# Fitting a nanobody to the protease Prp

A protein surface rich in glutamines and charged side chains poses a chemical problem: water already satisfies its polar groups, so a binder must replace the hydrogen bonds it displaces while also matching the surface's shape. Here that surface belongs to the ribosomal processing cysteine protease Prp from Erysipelotrichaceae.

Target sequence: MVTVTVNTVQDEIAAVEISGHADYAEHGQDLVCAGVSSIGVGILNALEELAEGECSLQMDSGFISIHVLNRHNETAQLILKVMLIQFQTMTETYKKYIQIQQMEVAS

Starting nanobody: EVQLVESGGGLVQPGRSLTLSCAASGSISRNYTDGWYRQAPGKQRELVAALGSENTIYADSVKGRFTISRDNAKNSIYLQMNSLRPEDTALYYCARATGGRVLKTYWGQGTQVTVSS

Co-folded model of the target and the binder:
């Protein structure tokens, strides 16, 4: 199961954690893992190139962590919203293999 | 627009149990995260438990004692609180975060839980 955890502060994205996308345990899961990995790496690159310095980025096998340093940066927020739309599109087709959790946190 | 109404708070002795309920209305979203938060006097509001489609998250201080659940047919969210301690005393809020295209968290008014001898 791929899990996407979104933390918000005042309804803006503060952090995104993606995990479980290196677990190719069965058919169907492998398609979702490949899709999530492609989206995740692409968005990390977009943040580095288009919103440089606005996020703290970490990536390991089956784990991506994005922390937004300036929540008021419109470019970083837009890039991250595009990423979330892509993951939500996947949840509509691949319910058993991907889920999204969203929580409001204290700043 | 989502409206959330909490109930089930009260005064209880340490070691006892309570069940909090949250009636949700006005939402038809299928990708949302429900949660319980609490705020003690003079402290920031903190996450107690969250429930997405199947995945749950608990604060370390409540793991093994509290259980979040949801009844989709009744559009209701519950928090079972066992083995209550004085430090669990707080105003408890139900929240629903609508996922997807609109990043919005809706809050209830809160229900008071007081754990005292």

All structures and binding outcomes here are computed rather than measured, and may be mistaken. Each candidate makes one mutation in the working design, the best nanobody so far, and is compared with it. Numbering is sequential along each chain and follows no antibody scheme.

## K104L

Problem: Binder K104 lies in CDR3, the third binding loop. Its contacts are unknown because the starting nanobody cannot be placed reliably on Prp. Does K104L help, hurt or do neither?

Solution: It is predicted to hurt, so K104 stays. The candidate's placement is also uncertain, leaving no contacts to explain the result.

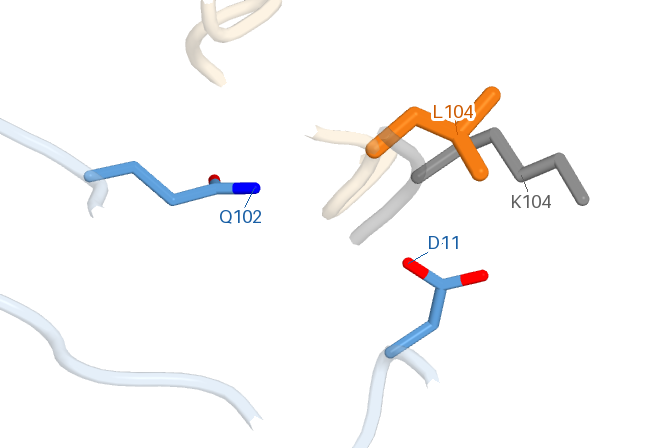
K104L near target D11 and Q102, with the old side chain gray, the new one orange and target residues blue. Dashes in these pictures mark polar contacts in a single prediction; the text counts only contacts that most of the models share.

## N31Y

Problem: Binder N31, in CDR1, likewise has no known partner. Where does N31Y stand relative to the working design?

Solution: Far ahead in predicted binding, and it is carried forward. The nanobody now has a defined position, with Y31 resting against Prp's helical Q88 and E92 and hydrogen bonding to E92. Tyrosine probably suits this spot by combining a broad ring with a far-reaching hydroxyl.

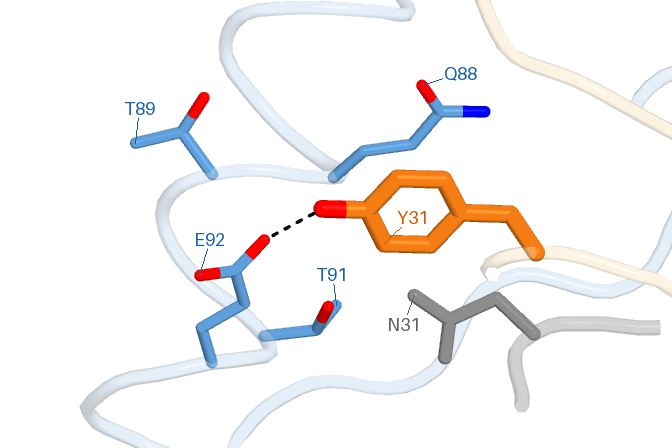
N31Y beside target Q88, T89, T91 and E92.

## G100Q

Problem: In CDR3, the backbone of binder G100 hydrogen bonds to target Q88. What is the expected outcome of G100Q?

Solution: Greatly diminished binding is expected, so G100 stays. No reliable arrangement of the complex emerges. The loop may need glycine's small size or its unusual backbone freedom.

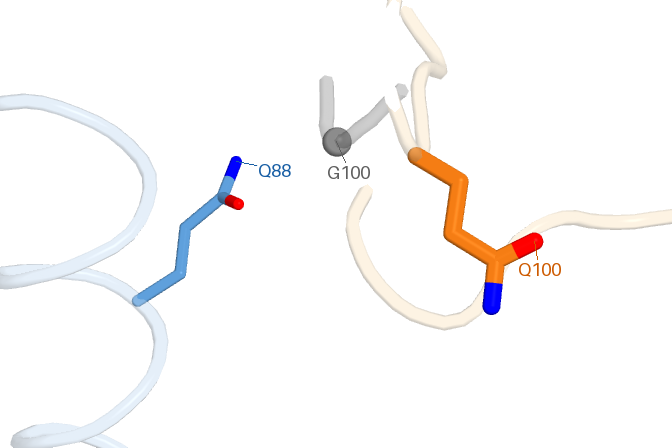
G100Q laid onto the earlier design's pose, near target Q88.

## T33N

Problem: Binder T33, in CDR1, lies against target Q102 and hydrogen bonds to its backbone. Is T33N helpful, harmful or neutral?

Solution: Very harmful, by prediction, and T33 remains. The candidate has no dependable placement. Asparagine can also form hydrogen bonds, but its different reach may miss the strand that threonine's hydroxyl meets.

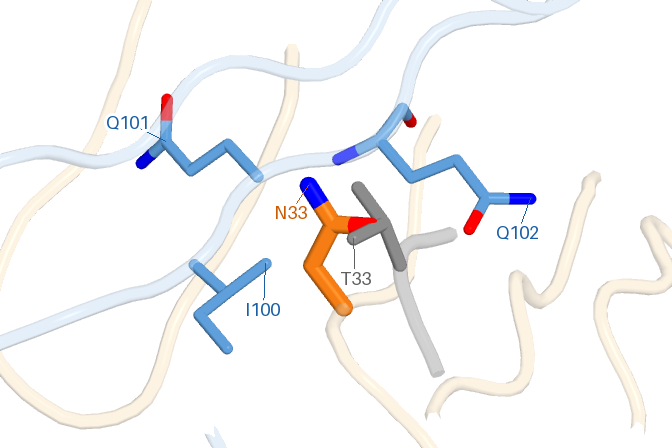
T33N beside target I100, Q101 and Q102.

## G99N

Problem: Binder G99, in CDR3, only grazes target Q88 and Q102. Where does G99N rank against the working design?

Solution: Ahead in predicted binding, so it joins N31Y. N99 hydrogen bonds to both glutamines, and this link between a Prp helix and strand plausibly explains the gain. Elsewhere, binder L103 gains contact with target E12, while binder K104 loses its salt bridge to target D11.

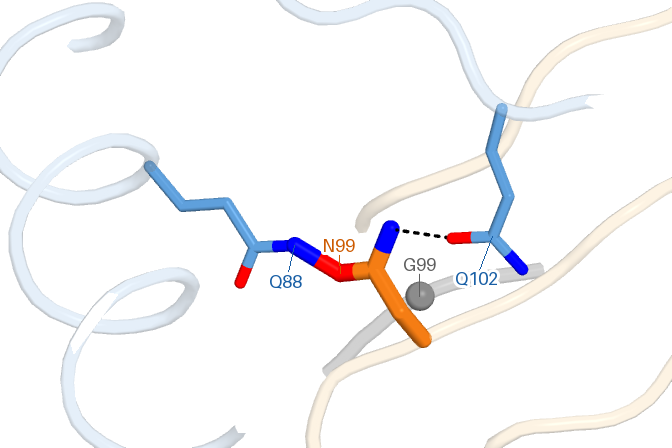
G99N with target Q88 and Q102.

## T105S

Problem: Binder T105, in CDR3, touches target E104 and makes a backbone hydrogen bond to target D11. What should T105S do to binding?

Solution: The prediction is much weaker binding, so T105 stays. The nanobody docks differently, with S105 contacting target Q58 and M59 and hydrogen bonding to Q58 and the M59 backbone. Threonine's extra methyl group may help hold the earlier arrangement.

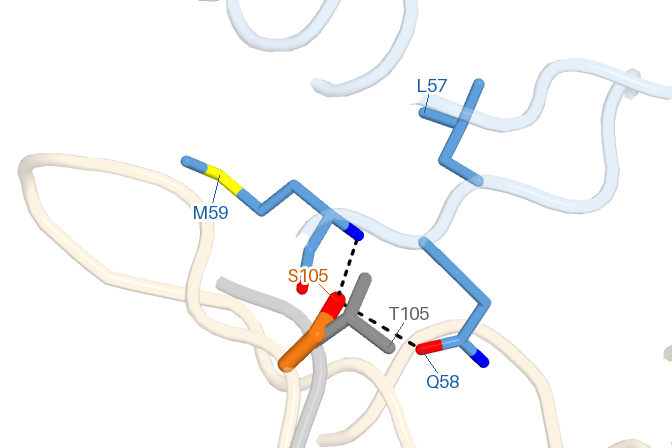
T105S near target L57, Q58 and M59, with the old binder laid onto the new pose.

## N99L

Problem: Binder N99 hydrogen bonds from CDR3 to target Q88 and Q102. Does the similarly sized leucine of N99L help, hurt or change nothing?

Solution: It hurts predicted binding badly, and N99 is kept. L99 nestles against target L84 and Q88, and binder K104 regains its salt bridge to target D11. Neither seems to repay the two lost hydrogen bonds.

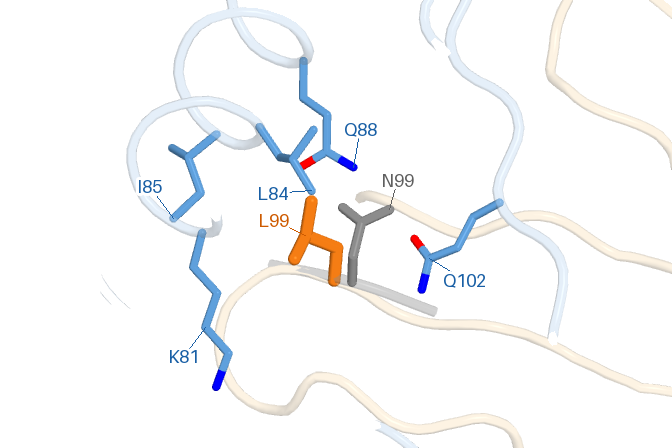
N99L among target K81, L84, I85, Q88 and Q102.

## G100F

Problem: In the current working design, CDR3 residue G100 has no consistent contact with Prp. Does G100F come out ahead, behind or level?

Solution: Behind, as modelled, so glycine remains. F100 finds no lasting partner either. Binder N99 loses its hydrogen bond to target Q102, binder L103 trades target K81 for T8, and binder K104 swaps packing for a salt bridge at target D11. As with glutamine, a large side chain may distort the loop.

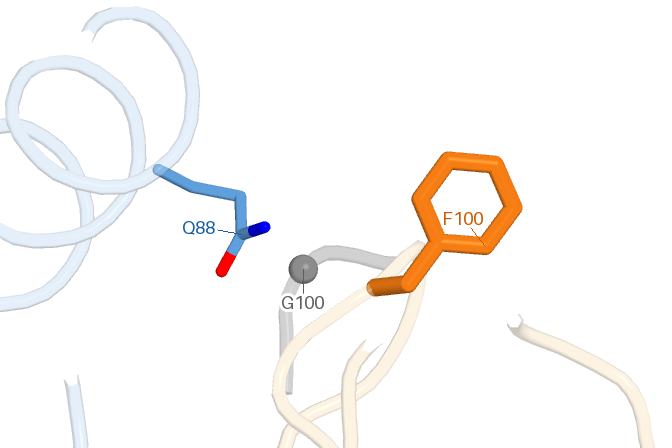
G100F near target Q88.

## Y31N

Problem: Binder Y31, in CDR1, covers target Q88 and E92 and hydrogen bonds to E92. What outcome is expected from Y31N?

Solution: Sharply reduced binding is predicted, and Y31 stays. The nanobody's position becomes uncertain again, even with N99 present. Asparagine is probably too short to replace the ring and its hydroxyl.

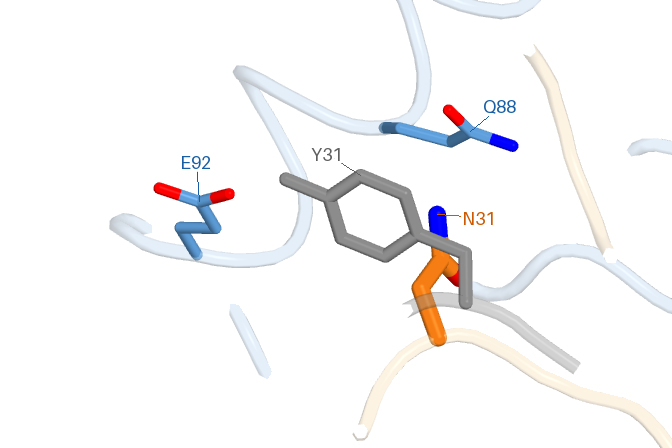
Y31N laid onto the earlier design's pose, beside target Q88 and E92.

## G52I

Problem: Binder G52, in CDR2, makes only glancing contact with target Q101. Is G52I a help, a hindrance or neutral?

Solution: A large hindrance to computed binding, so G52 stays. I52 does pack against target Q101, so the contacts alone do not explain the loss. A branched side chain may strain the loop.

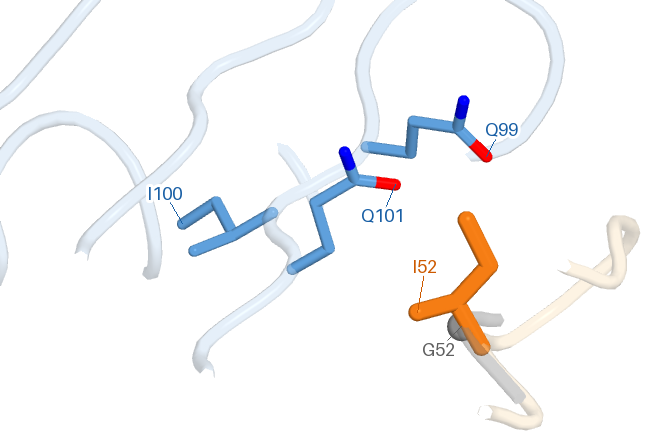
G52I beside target Q99, I100 and Q101.

## E54R

Problem: Binder E54, in CDR2, sits against target M1 and K95. Where does E54R stand against the working design?

Solution: Far behind in the prediction, and E54 is retained. R54 contacts target M1 and K96 and makes a backbone hydrogen bond to target Q99, while binder K104 again pairs with target D11. Putting a positive charge near two lysines may outweigh those additions.

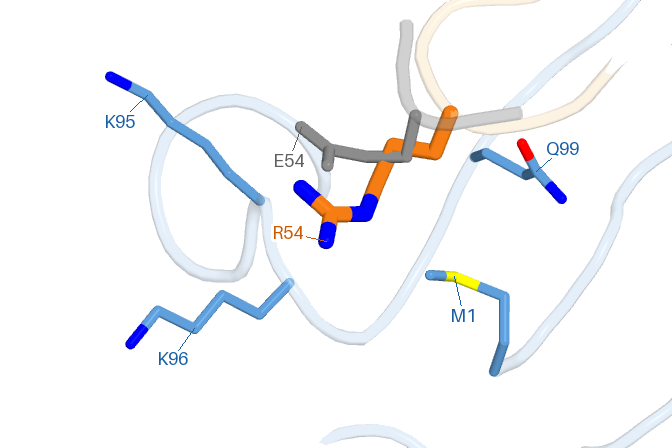
E54R among target M1, K95, K96 and Q99.

## L103T

Problem: Binder L103, in CDR3, fits against target E12, I13 and K81. How is L103T expected to affect binding?

Solution: It is expected to weaken it greatly, so L103 stays. T103 merely brushes target T8, D11, K81 and Q102. Binder N99 adds packing against target Q102, and binder K104 exchanges packing for a salt bridge at target D11. Leucine's longer nonpolar side chain probably fills space that threonine cannot.

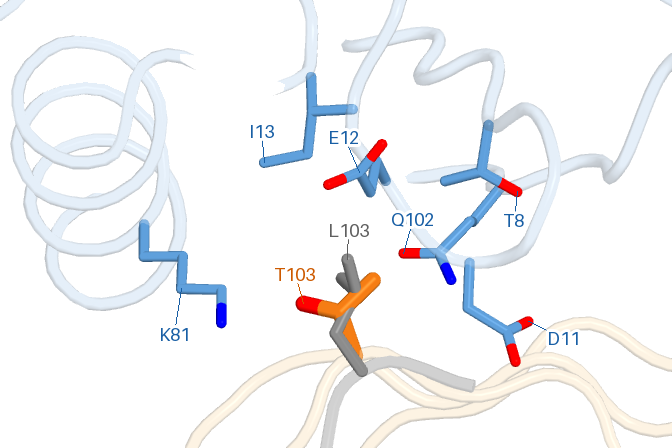
L103T among target T8, D11, E12, I13, K81 and Q102.

## I57N

Problem: Binder I57, in CDR2, leans on target Q101 and M103. Does I57N help, hurt or leave binding alone?

Solution: It is predicted to help and enters the working design. N57 scarcely reaches either residue, but binder N55 gains packing and a backbone hydrogen bond with target Q101. Binder L103 also shifts from target E12 to D11. The benefit may be indirect, with CDR2 settling better along Prp's strand.

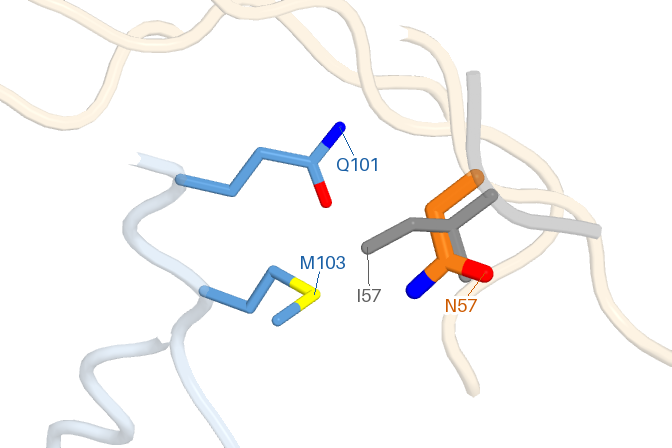
I57N beside target Q101 and M103.

## N99D

Problem: Binder N99, in CDR3, hydrogen bonds to target Q88 and Q102 and also packs against Q88. Where does N99D place relative to the working design?

Solution: Far behind in modelled binding, so N99 stays. D99 still touches Q88 but loses both hydrogen bonds. Binder L103 and K104 stop packing against target D11, although K104 forms a salt bridge with it. Aspartate's charge and lack of a side-chain hydrogen bond donor probably suit this spot poorly.

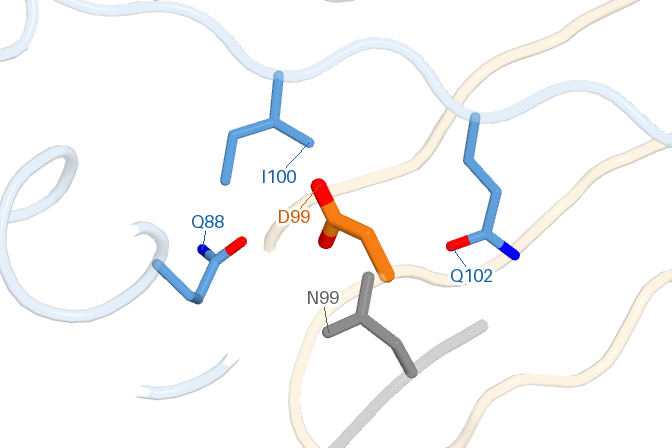
N99D with target Q88, I100 and Q102.

## N55R

Problem: Binder N55, in CDR2, contacts target Q99 and Q101, with a backbone hydrogen bond to Q101. What is the expected effect of N55R?

Solution: Diminished binding is predicted, and N55 remains. R55 adds a backbone hydrogen bond to target Q99 and keeps the one to Q101, but no longer packs against Q101. Binder L103 also loses contact with target D11. The lost packing may cost more than the new bond returns.

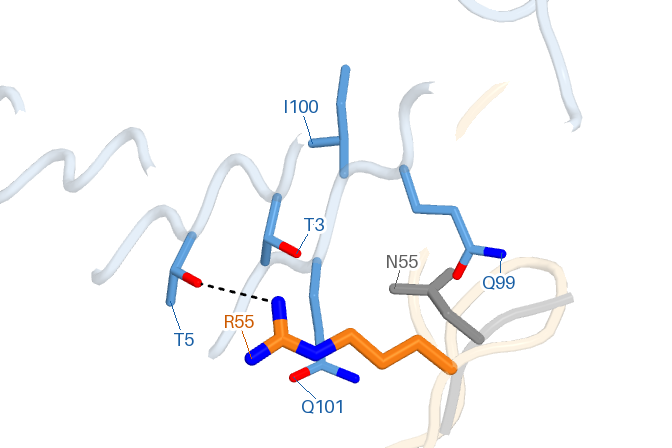
N55R near target T3, T5, Q99, I100 and Q101.

## Y31L

Problem: Binder Y31, in CDR1, rests on target Q88 and E92, hydrogen bonding to the latter. Is Y31L helpful, harmful or neutral?

Solution: Very harmful to predicted binding, so tyrosine stays. L31 touches Q88 but loses E92, while binder K104 regains its salt bridge to target D11. Nonpolar bulk alone appears insufficient here.

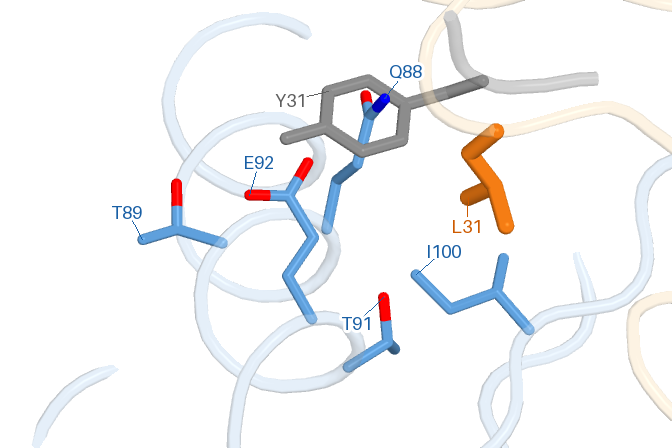
Y31L beside target Q88, T89, T91, E92 and I100.

## N31Y, I57N and G99N together

The best design in the series carries these three mutations. It ranks far above the start in predicted binding, and its interface is modelled with confidence.

Its sequence: EVQLVESGGGLVQPGRSLTLSCAASGSISRYYTDGWYRQAPGKQRELVAALGSENTNYADSVKGRFTISRDNAKNSIYLQMNSLRPEDTALYYCARATNGRVLKTYWGQGTQVTVSS

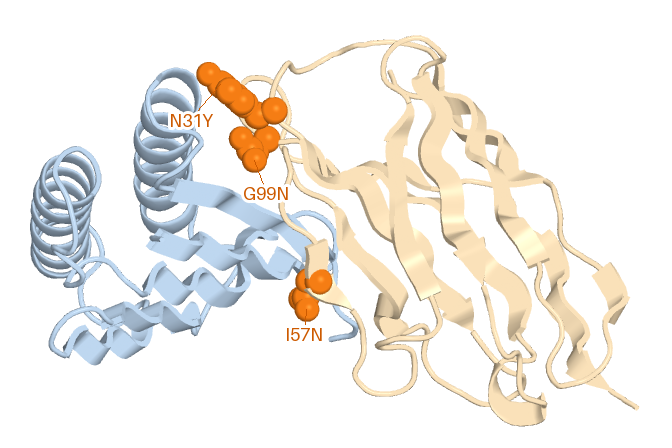
The whole final complex, with Prp pale blue, the nanobody pale orange and side chains that differ from the start as orange spheres.

## What Prp wants from a binder

At Prp's helix, the predictions favor tyrosine at binder position 31, reaching target Q88 and E92, and a neutral amide at position 99, linking target Q88 to Q102. Binder R30 adds a salt bridge to target E92, though no mutation tests its value.

Along Prp's strands, they favor threonines at binder positions 33 and 105, against target Q102 and E104 respectively, and leucine at 103, against target I13. In CDR2, they prefer glutamate to arginine at 54, asparagine to arginine at 55, and asparagine to isoleucine at 57. Untested framework residues extend the modelled interface: binder L47 meets target M103, while binder Y37 and W107 engage target E104.

The predictions disfavor large side chains at binder G52 and G100, a nonpolar or acidic replacement for N99, and smaller residues at Y31, L103 and T105. They also caution against trusting any single contact, since the salt bridge from binder K104 to target D11 recurs in candidates expected to bind less well.